An antibody against a RelE/ParE family toxin, mutant by mutant

A phenylalanine juts from a loop of this type II toxin-antitoxin system RelE/ParE family toxin from an unclassified Butyrivibrio. A lysine and two arginines follow it closely, and a short strand and a helix complete the site. The binder is an antibody Fv, numbered sequentially along each chain. All structures and effects here come from comparing computed models, not from measurement.

Target: MDNYQIVMTPRARFELEEAFVAILELSASLDIAENYIDSIKNAVDQLSAFPKRGRIRERGEFAGKGYREIYIKEYTVIYRINEQALQIQIVAIKPSSIK

Starting design: VH: DVKLQESGGGLVQPGGSLKLSCAASGFTFSDYFMSWVRQTPEKRLEWVAYIEDDPGRTYYPDTVKGRFTISRDNAKNTLYLQMNSLKEDTAMYYCARYNTQDPRGFDMDVWGAGTTVTVSS VL: DIQMTQSPSSLSASLGGKVTITCKASQDIVYYLAWYQHKPGKGPRLLIHYASILAPGIPSRFSGSGSGRDYSFSISNLEPEDIATYYCLQTFKGFTFGGGTKLEIK

Computed backbone of the complex, before any changes:
């Protein structure tokens, strides 16, 4: 089974930090915010196998260019598969309400 | 009218081989990922093989890796499972289609009625 | 590998009643859980995916809930057609089915 290397762009890393802050503000709990972010990180890690599990993204930013998306809790992880490099590039992590 | 129909099951001796087929209709077969799942005599369900649409990257659990080969012929709308070195593989074998249109989960939304494989000495 | 523990293995209930089946994962599966109905002579039928979302065409008397490692499935207003075996399936890391629950209507 081929395993892909996960690569997060600077934007995706920043957006994950923004998600942490947003959940911390909503929950007033460091534990809730940390567990929430860990869930997103774990879902991203699972893309190293079965990389096509995410739906082709057809609307909003990154639409129409072969990018894929998965939903985790209230966030959408947007990524592309670089088959030549065996890499999964995580390009954005956005609230699912935002297109 | 989305339909999957398995065939090719039967009685086979330990160490033998058998090739299953799954005919697909009512959808664009080449756009969908496919799996084989089996139900053992103990009524447990076990995933045994997965194939992407094109190119058909494949995945297997350790229990069948190296013995089973999933393949597809998109021109014939047919999925296959080549089973070699059969042993504790008696089961009802189902083919299943993945929903590729929903980012929530990774789910098999359409299944066939199954074909029975019996490995008996 | 993720292990799935489904309970109970069998149950019996009256028409019009309600039943609840549970599945527990060995680790957090983040809502990546589906529920299937399986009748003899037919393939499994997807009822619920992503822990709580009804599949197309499934009546609302079927419901699912849960988070983390702990998930539940309920059938309310039981009908004779609900006699079946029910399975959970986690799809977060590979694919692991629960052991199944045989439902009988008394």

At the start, heavy-chain W47, Y50, Y59 and F106 and light-chain F95 surround that phenylalanine, target F50. Heavy-chain E52 and D53 form salt bridges with target K52, CDR-H3 lies against target R55 and Y71, and the light chain reaches the helix and target K73.

With light-chain Y32F, in CDR-L1, predicted affinity rises. The tyrosine hydrogen-bonded to the backbone of target Y71 and packed against I72, while the phenylalanine rests on target I70. A purely hydrophobic ring may suit these isoleucines better, even at the cost of a hydrogen bond. This mutant becomes the current lead.

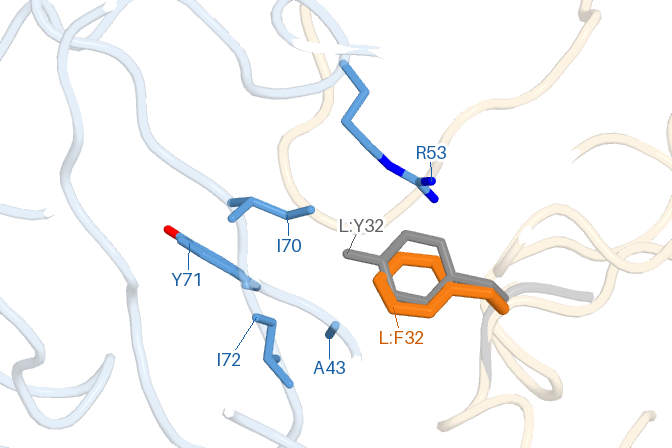
Light-chain Y32F beside target I70, Y71 and I72, with the old side chain gray, the new one orange and target residues blue. Here and below, any dashes link polar atoms that lie close in one sampled model; a bond that most other predictions lack is treated as absent in the text.

Heavy-chain R57L+T58N with light-chain V30D+Y50P is predicted to impair binding severely. No reliable pose emerges, so only the old contacts offer clues. In CDR-H2, R57 bonded to target Y4 and E83, which leucine cannot do, and T58 had no stable contact. Light-chain V30 touched target S39 and K73, and light-chain Y50 bonded to the K73 backbone.

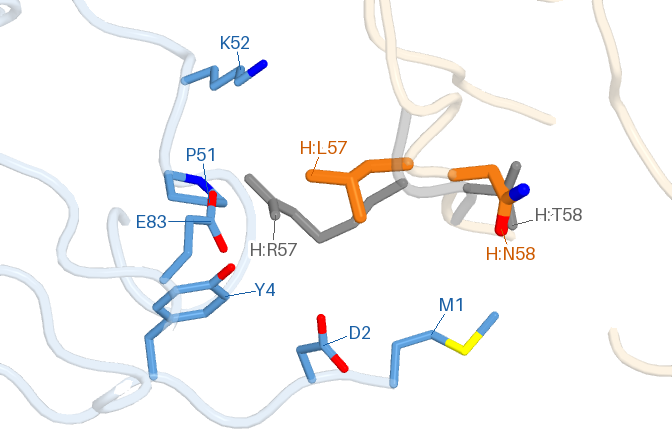
Heavy-chain R57L+T58N, laid onto the earlier pose, near target Y4, K52 and E83.

Light-chain F32W underperforms in silico. Tryptophan adds target R53 and I72 to the I70 contact, but light-chain V30 leaves target S39 and light-chain Y50 loses its bond to K73. The larger ring may push its neighbors out of place.

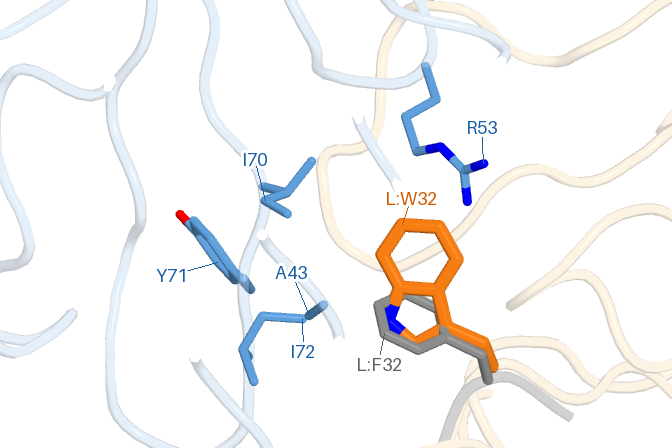
Light-chain F32W with target R53, I70 and I72.

For heavy-chain Y59N+P103I+F106N with light-chain Y50A, predicted affinity is far lower. In the heavy chain, N59 loses target A49, I103 loses the backbone hydrogen bond to target Y71, and N106 leaves target F50 and only grazes R53. Light-chain A50 gives up the bond to target K73. With so many losses, no single mutation can be blamed.

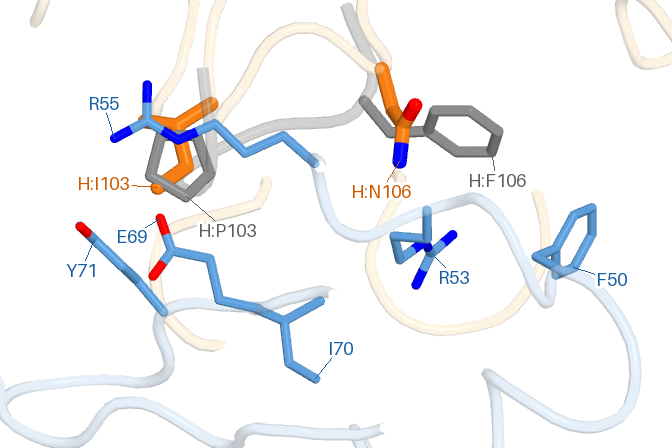
Heavy-chain P103I+F106N with target F50, R53, R55 and Y71.

Heavy-chain D102S, in CDR-H3, leaves predicted affinity about the same. Aspartate only brushed target R55, and serine brushes R53 and R55, so the negative charge apparently contributed little. The current lead stays.

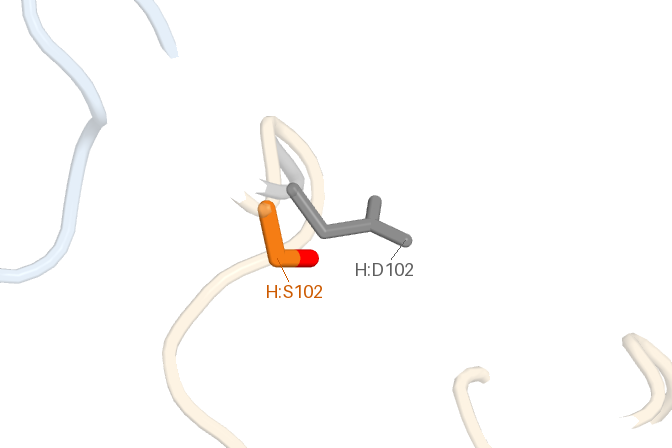
Heavy-chain D102S, with no target residue close enough to draw.

Predicted affinity falls sharply with heavy-chain R104G. This CDR-H3 arginine packed against target Y71. Glycine gains a backbone hydrogen bond to target R53, but has no side chain to cover the ring and may also loosen the loop.

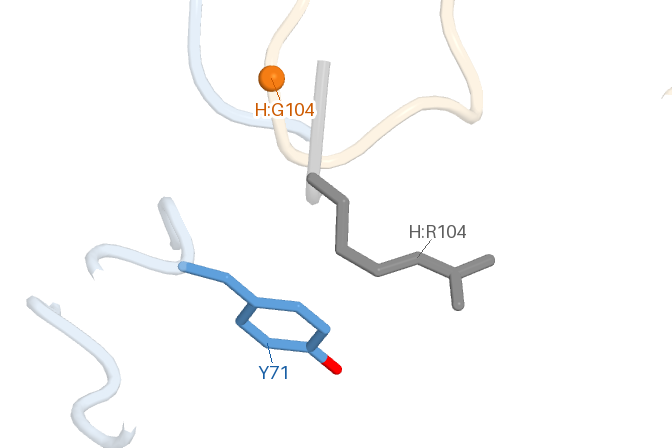
Heavy-chain R104G next to target Y71.

Heavy-chain E52S+T58F+F106Y with light-chain Y50F underperforms badly in silico. The model cannot place it with confidence. Previously, heavy-chain E52 lay against target K52, F106 against target F50 and R53, and light-chain Y50 bonded to the target K73 backbone. Losing an acid near the lysine and a hydroxyl near that backbone could both matter.

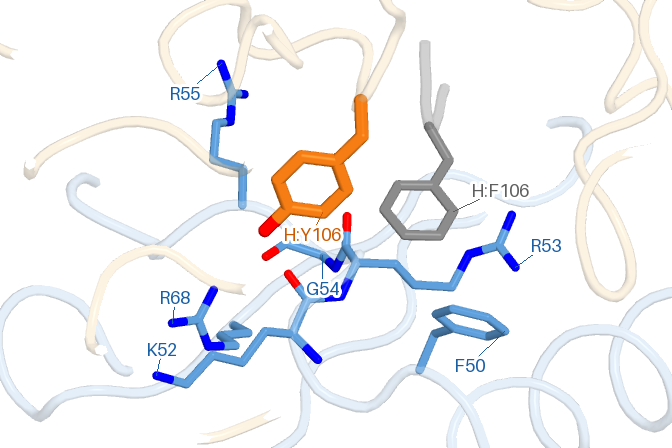
Heavy-chain F106Y, laid onto the earlier pose, near target F50, R53 and R55.

Combining heavy-chain R57M+T100A+D102N with light-chain F92Y sends predicted affinity far lower. Again the pose is uncertain. Heavy-chain T100 and D102 hardly met the target, whereas R57 held a salt bridge to target E83 and light-chain F92, in CDR-L3, lay on the helix at target N42, A43 and Q46. Those two are the likelier causes, though neither is isolated.

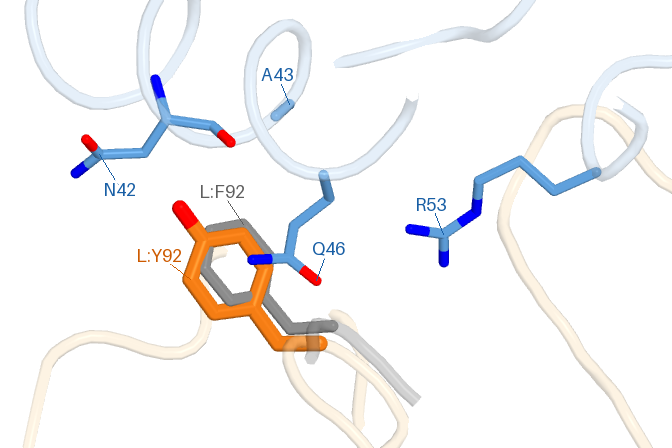
Light-chain F92Y with target N42, A43, Q46 and R53.

Heavy-chain Y50I is predicted to impair binding greatly. The CDR-H2 tyrosine packed against target F50, which isoleucine scarcely reaches, and nearby contacts with target K52 and A49 vanish too. A broad aromatic face seems necessary to enclose the target's ring.

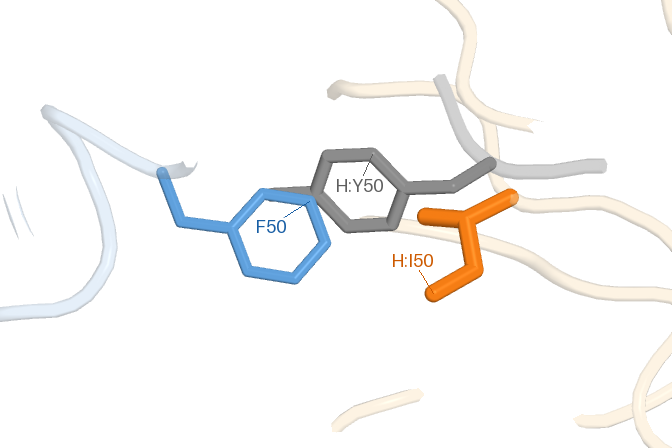
Heavy-chain Y50I beside target F50.

Predicted affinity is much lower for heavy-chain F33L+Y50I+D53L+R104E. No dependable pose is found. The set includes Y50I, costly on its own, removes the D53 salt bridge to target K52, and replaces the residues that packed on target K52 (F33) and Y71 (R104). The individual shares cannot be separated.

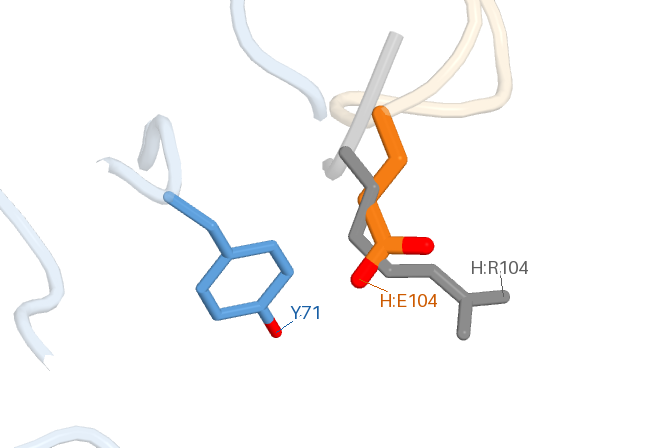
Heavy-chain R104E next to target Y71.

With light-chain K93V, in CDR-L3, predicted affinity falls steeply. Both side chains pack against target Q46, although heavy-chain Y59 loses its hold on target A49. These contacts do not readily explain so large a drop.

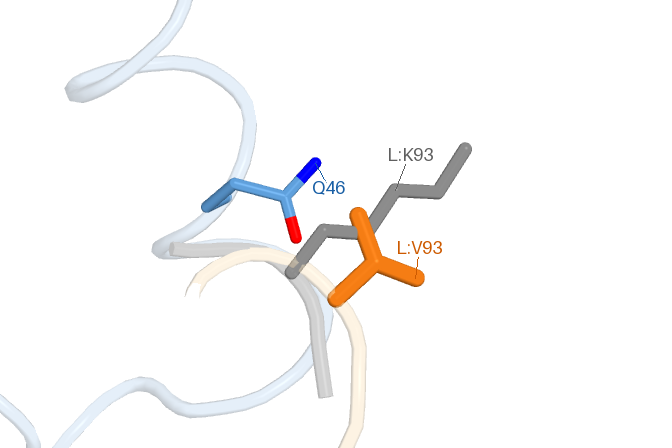
Light-chain K93V beside target Q46.

Heavy-chain P103A makes no real difference in silico. Alanine keeps the packing on target R55, E69 and Y71 and the backbone hydrogen bond with Y71, so the proline ring appears dispensable. The current lead is unchanged.

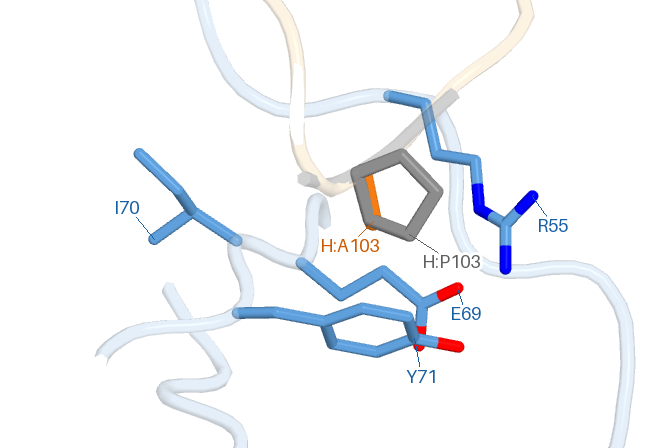
Heavy-chain P103A with target R55, E69 and Y71.

Heavy-chain F33L, in CDR-H1, is predicted to improve binding. Leucine packs against target K52 just as phenylalanine did. It may fit the lysine's hydrocarbon stem better, but the contacts show no reason for the gain. This is the new current lead, and a reminder that a helpful mutation can hide in a poor combination.

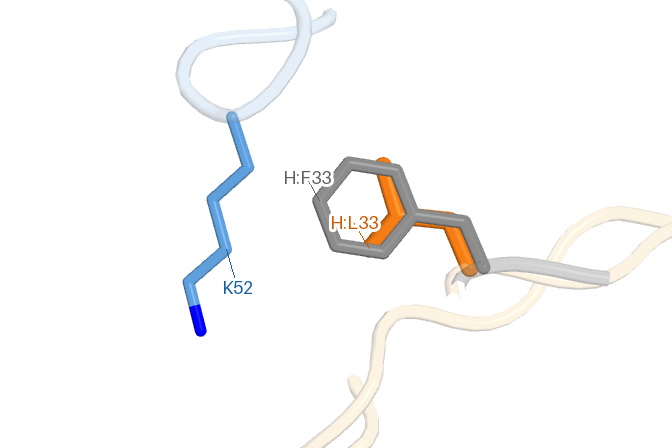
Heavy-chain F33L beside target K52.

Heavy-chain D102S+P103A+F106Q with light-chain F92L outperforms the current lead in silico. Heavy-chain Q106 keeps target R53 but releases F50, where heavy-chain W47 now packs and Y59 bonds to the backbone. Light-chain L92 drops target N42 while keeping A43, Q46 and its backbone bond to R53. D102S and P103A were each neutral earlier, which points toward the other two mutations without isolating either. All four are carried forward.

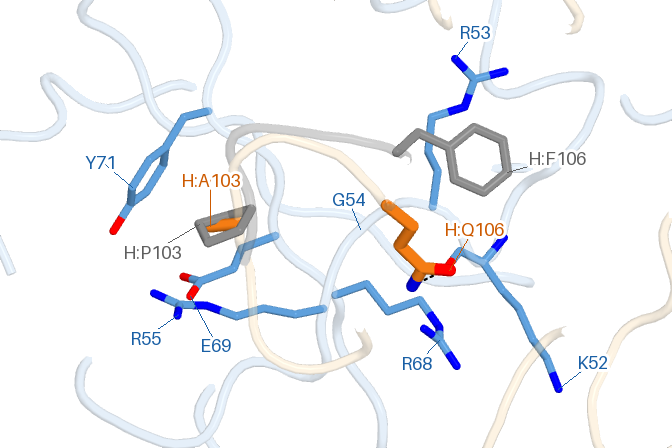
Heavy-chain P103A+F106Q with target R53, R55, E69 and Y71.

Light-chain F32G leaves predicted affinity far lower. The packing on target I70 disappears and glycine makes no lasting contact. Alongside tyrosine and tryptophan, this suggests a space best filled by a medium-sized nonpolar ring.

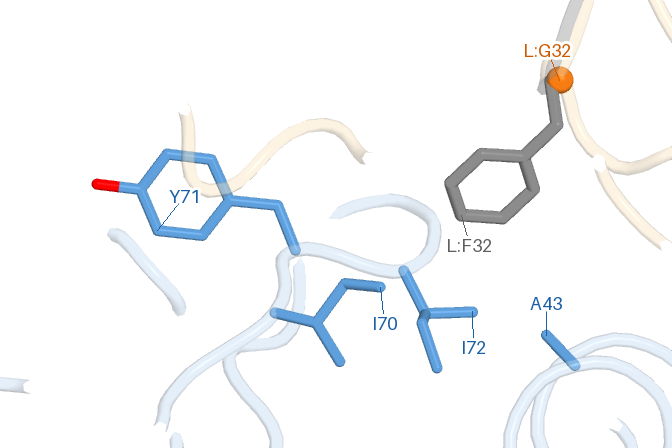
Light-chain F32G near target I70, Y71 and I72.

Predicted affinity holds about level with heavy-chain A103G. Packing on target R55, E69 and Y71 goes, but the backbone hydrogen bond with Y71 survives, and heavy-chain T100 and light-chain D28 gain contacts. The main chain seems to matter most here. Alanine stays.

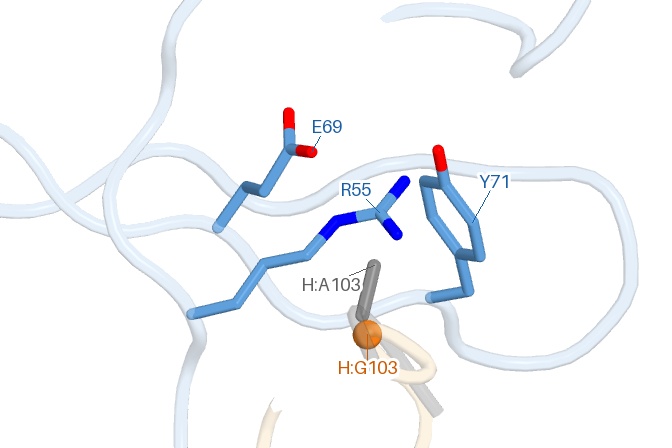
Heavy-chain A103G with target R55, E69 and Y71.

Heavy-chain D54Q, in CDR-H2, has little effect on predicted affinity. Aspartate only skimmed target K52 and glutamine makes no consistent contact, as fits a position at the rim. It is not adopted.

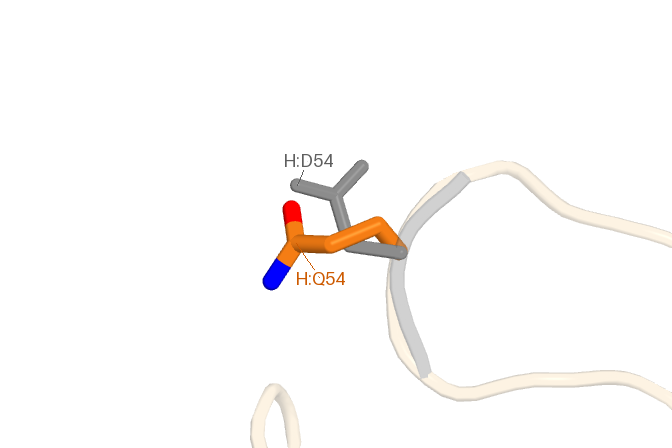
Heavy-chain D54Q, with no target residue close enough to draw.

The best design overall carries heavy-chain F33L+D102S+P103A+F106Q and light-chain Y32F+F92L. Its predicted affinity is far higher than the starting design's, and its interface is modelled with confidence.

Final design: VH: DVKLQESGGGLVQPGGSLKLSCAASGFTFSDYLMSWVRQTPEKRLEWVAYIEDDPGRTYYPDTVKGRFTISRDNAKNTLYLQMNSLKEDTAMYYCARYNTQSARGQDMDVWGAGTTVTVSS VL: DIQMTQSPSSLSASLGGKVTITCKASQDIVYFLAWYQHKPGKGPRLLIHYASILAPGIPSRFSGSGSGRDYSFSISNLEPEDIATYYCLQTLKGFTFGGGTKLEIK

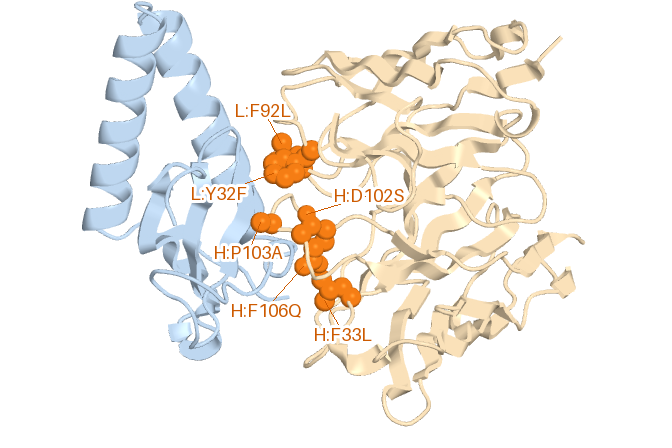
The whole final complex, with the target pale blue, the binder pale orange and side chains that differ from the start as orange spheres.

The predictions favor an aromatic enclosure for target F50, built from heavy-chain W47, Y50 and Y59 and light-chain F95. Along the target's strand, they favor phenylalanine at light-chain 32 against I70, arginine at heavy-chain 104 against Y71, and proline or a small residue at heavy-chain 103 that preserves the backbone bond to Y71. Target K52 is best met by leucine at heavy-chain 33, with the acids at 52 and 53 retained, and lysine is preferred over valine at light-chain 93 beside target Q46.

Heavy-chain R57, paired with target E83, and light-chain Y50, bonded to target K73, look worth keeping, though they were only changed in combinations. Heavy-chain 54 and 102 tolerate polar swaps. What the models discourage is shrinking heavy-chain Y50 or R104, and either emptying or overfilling the space at light-chain 32.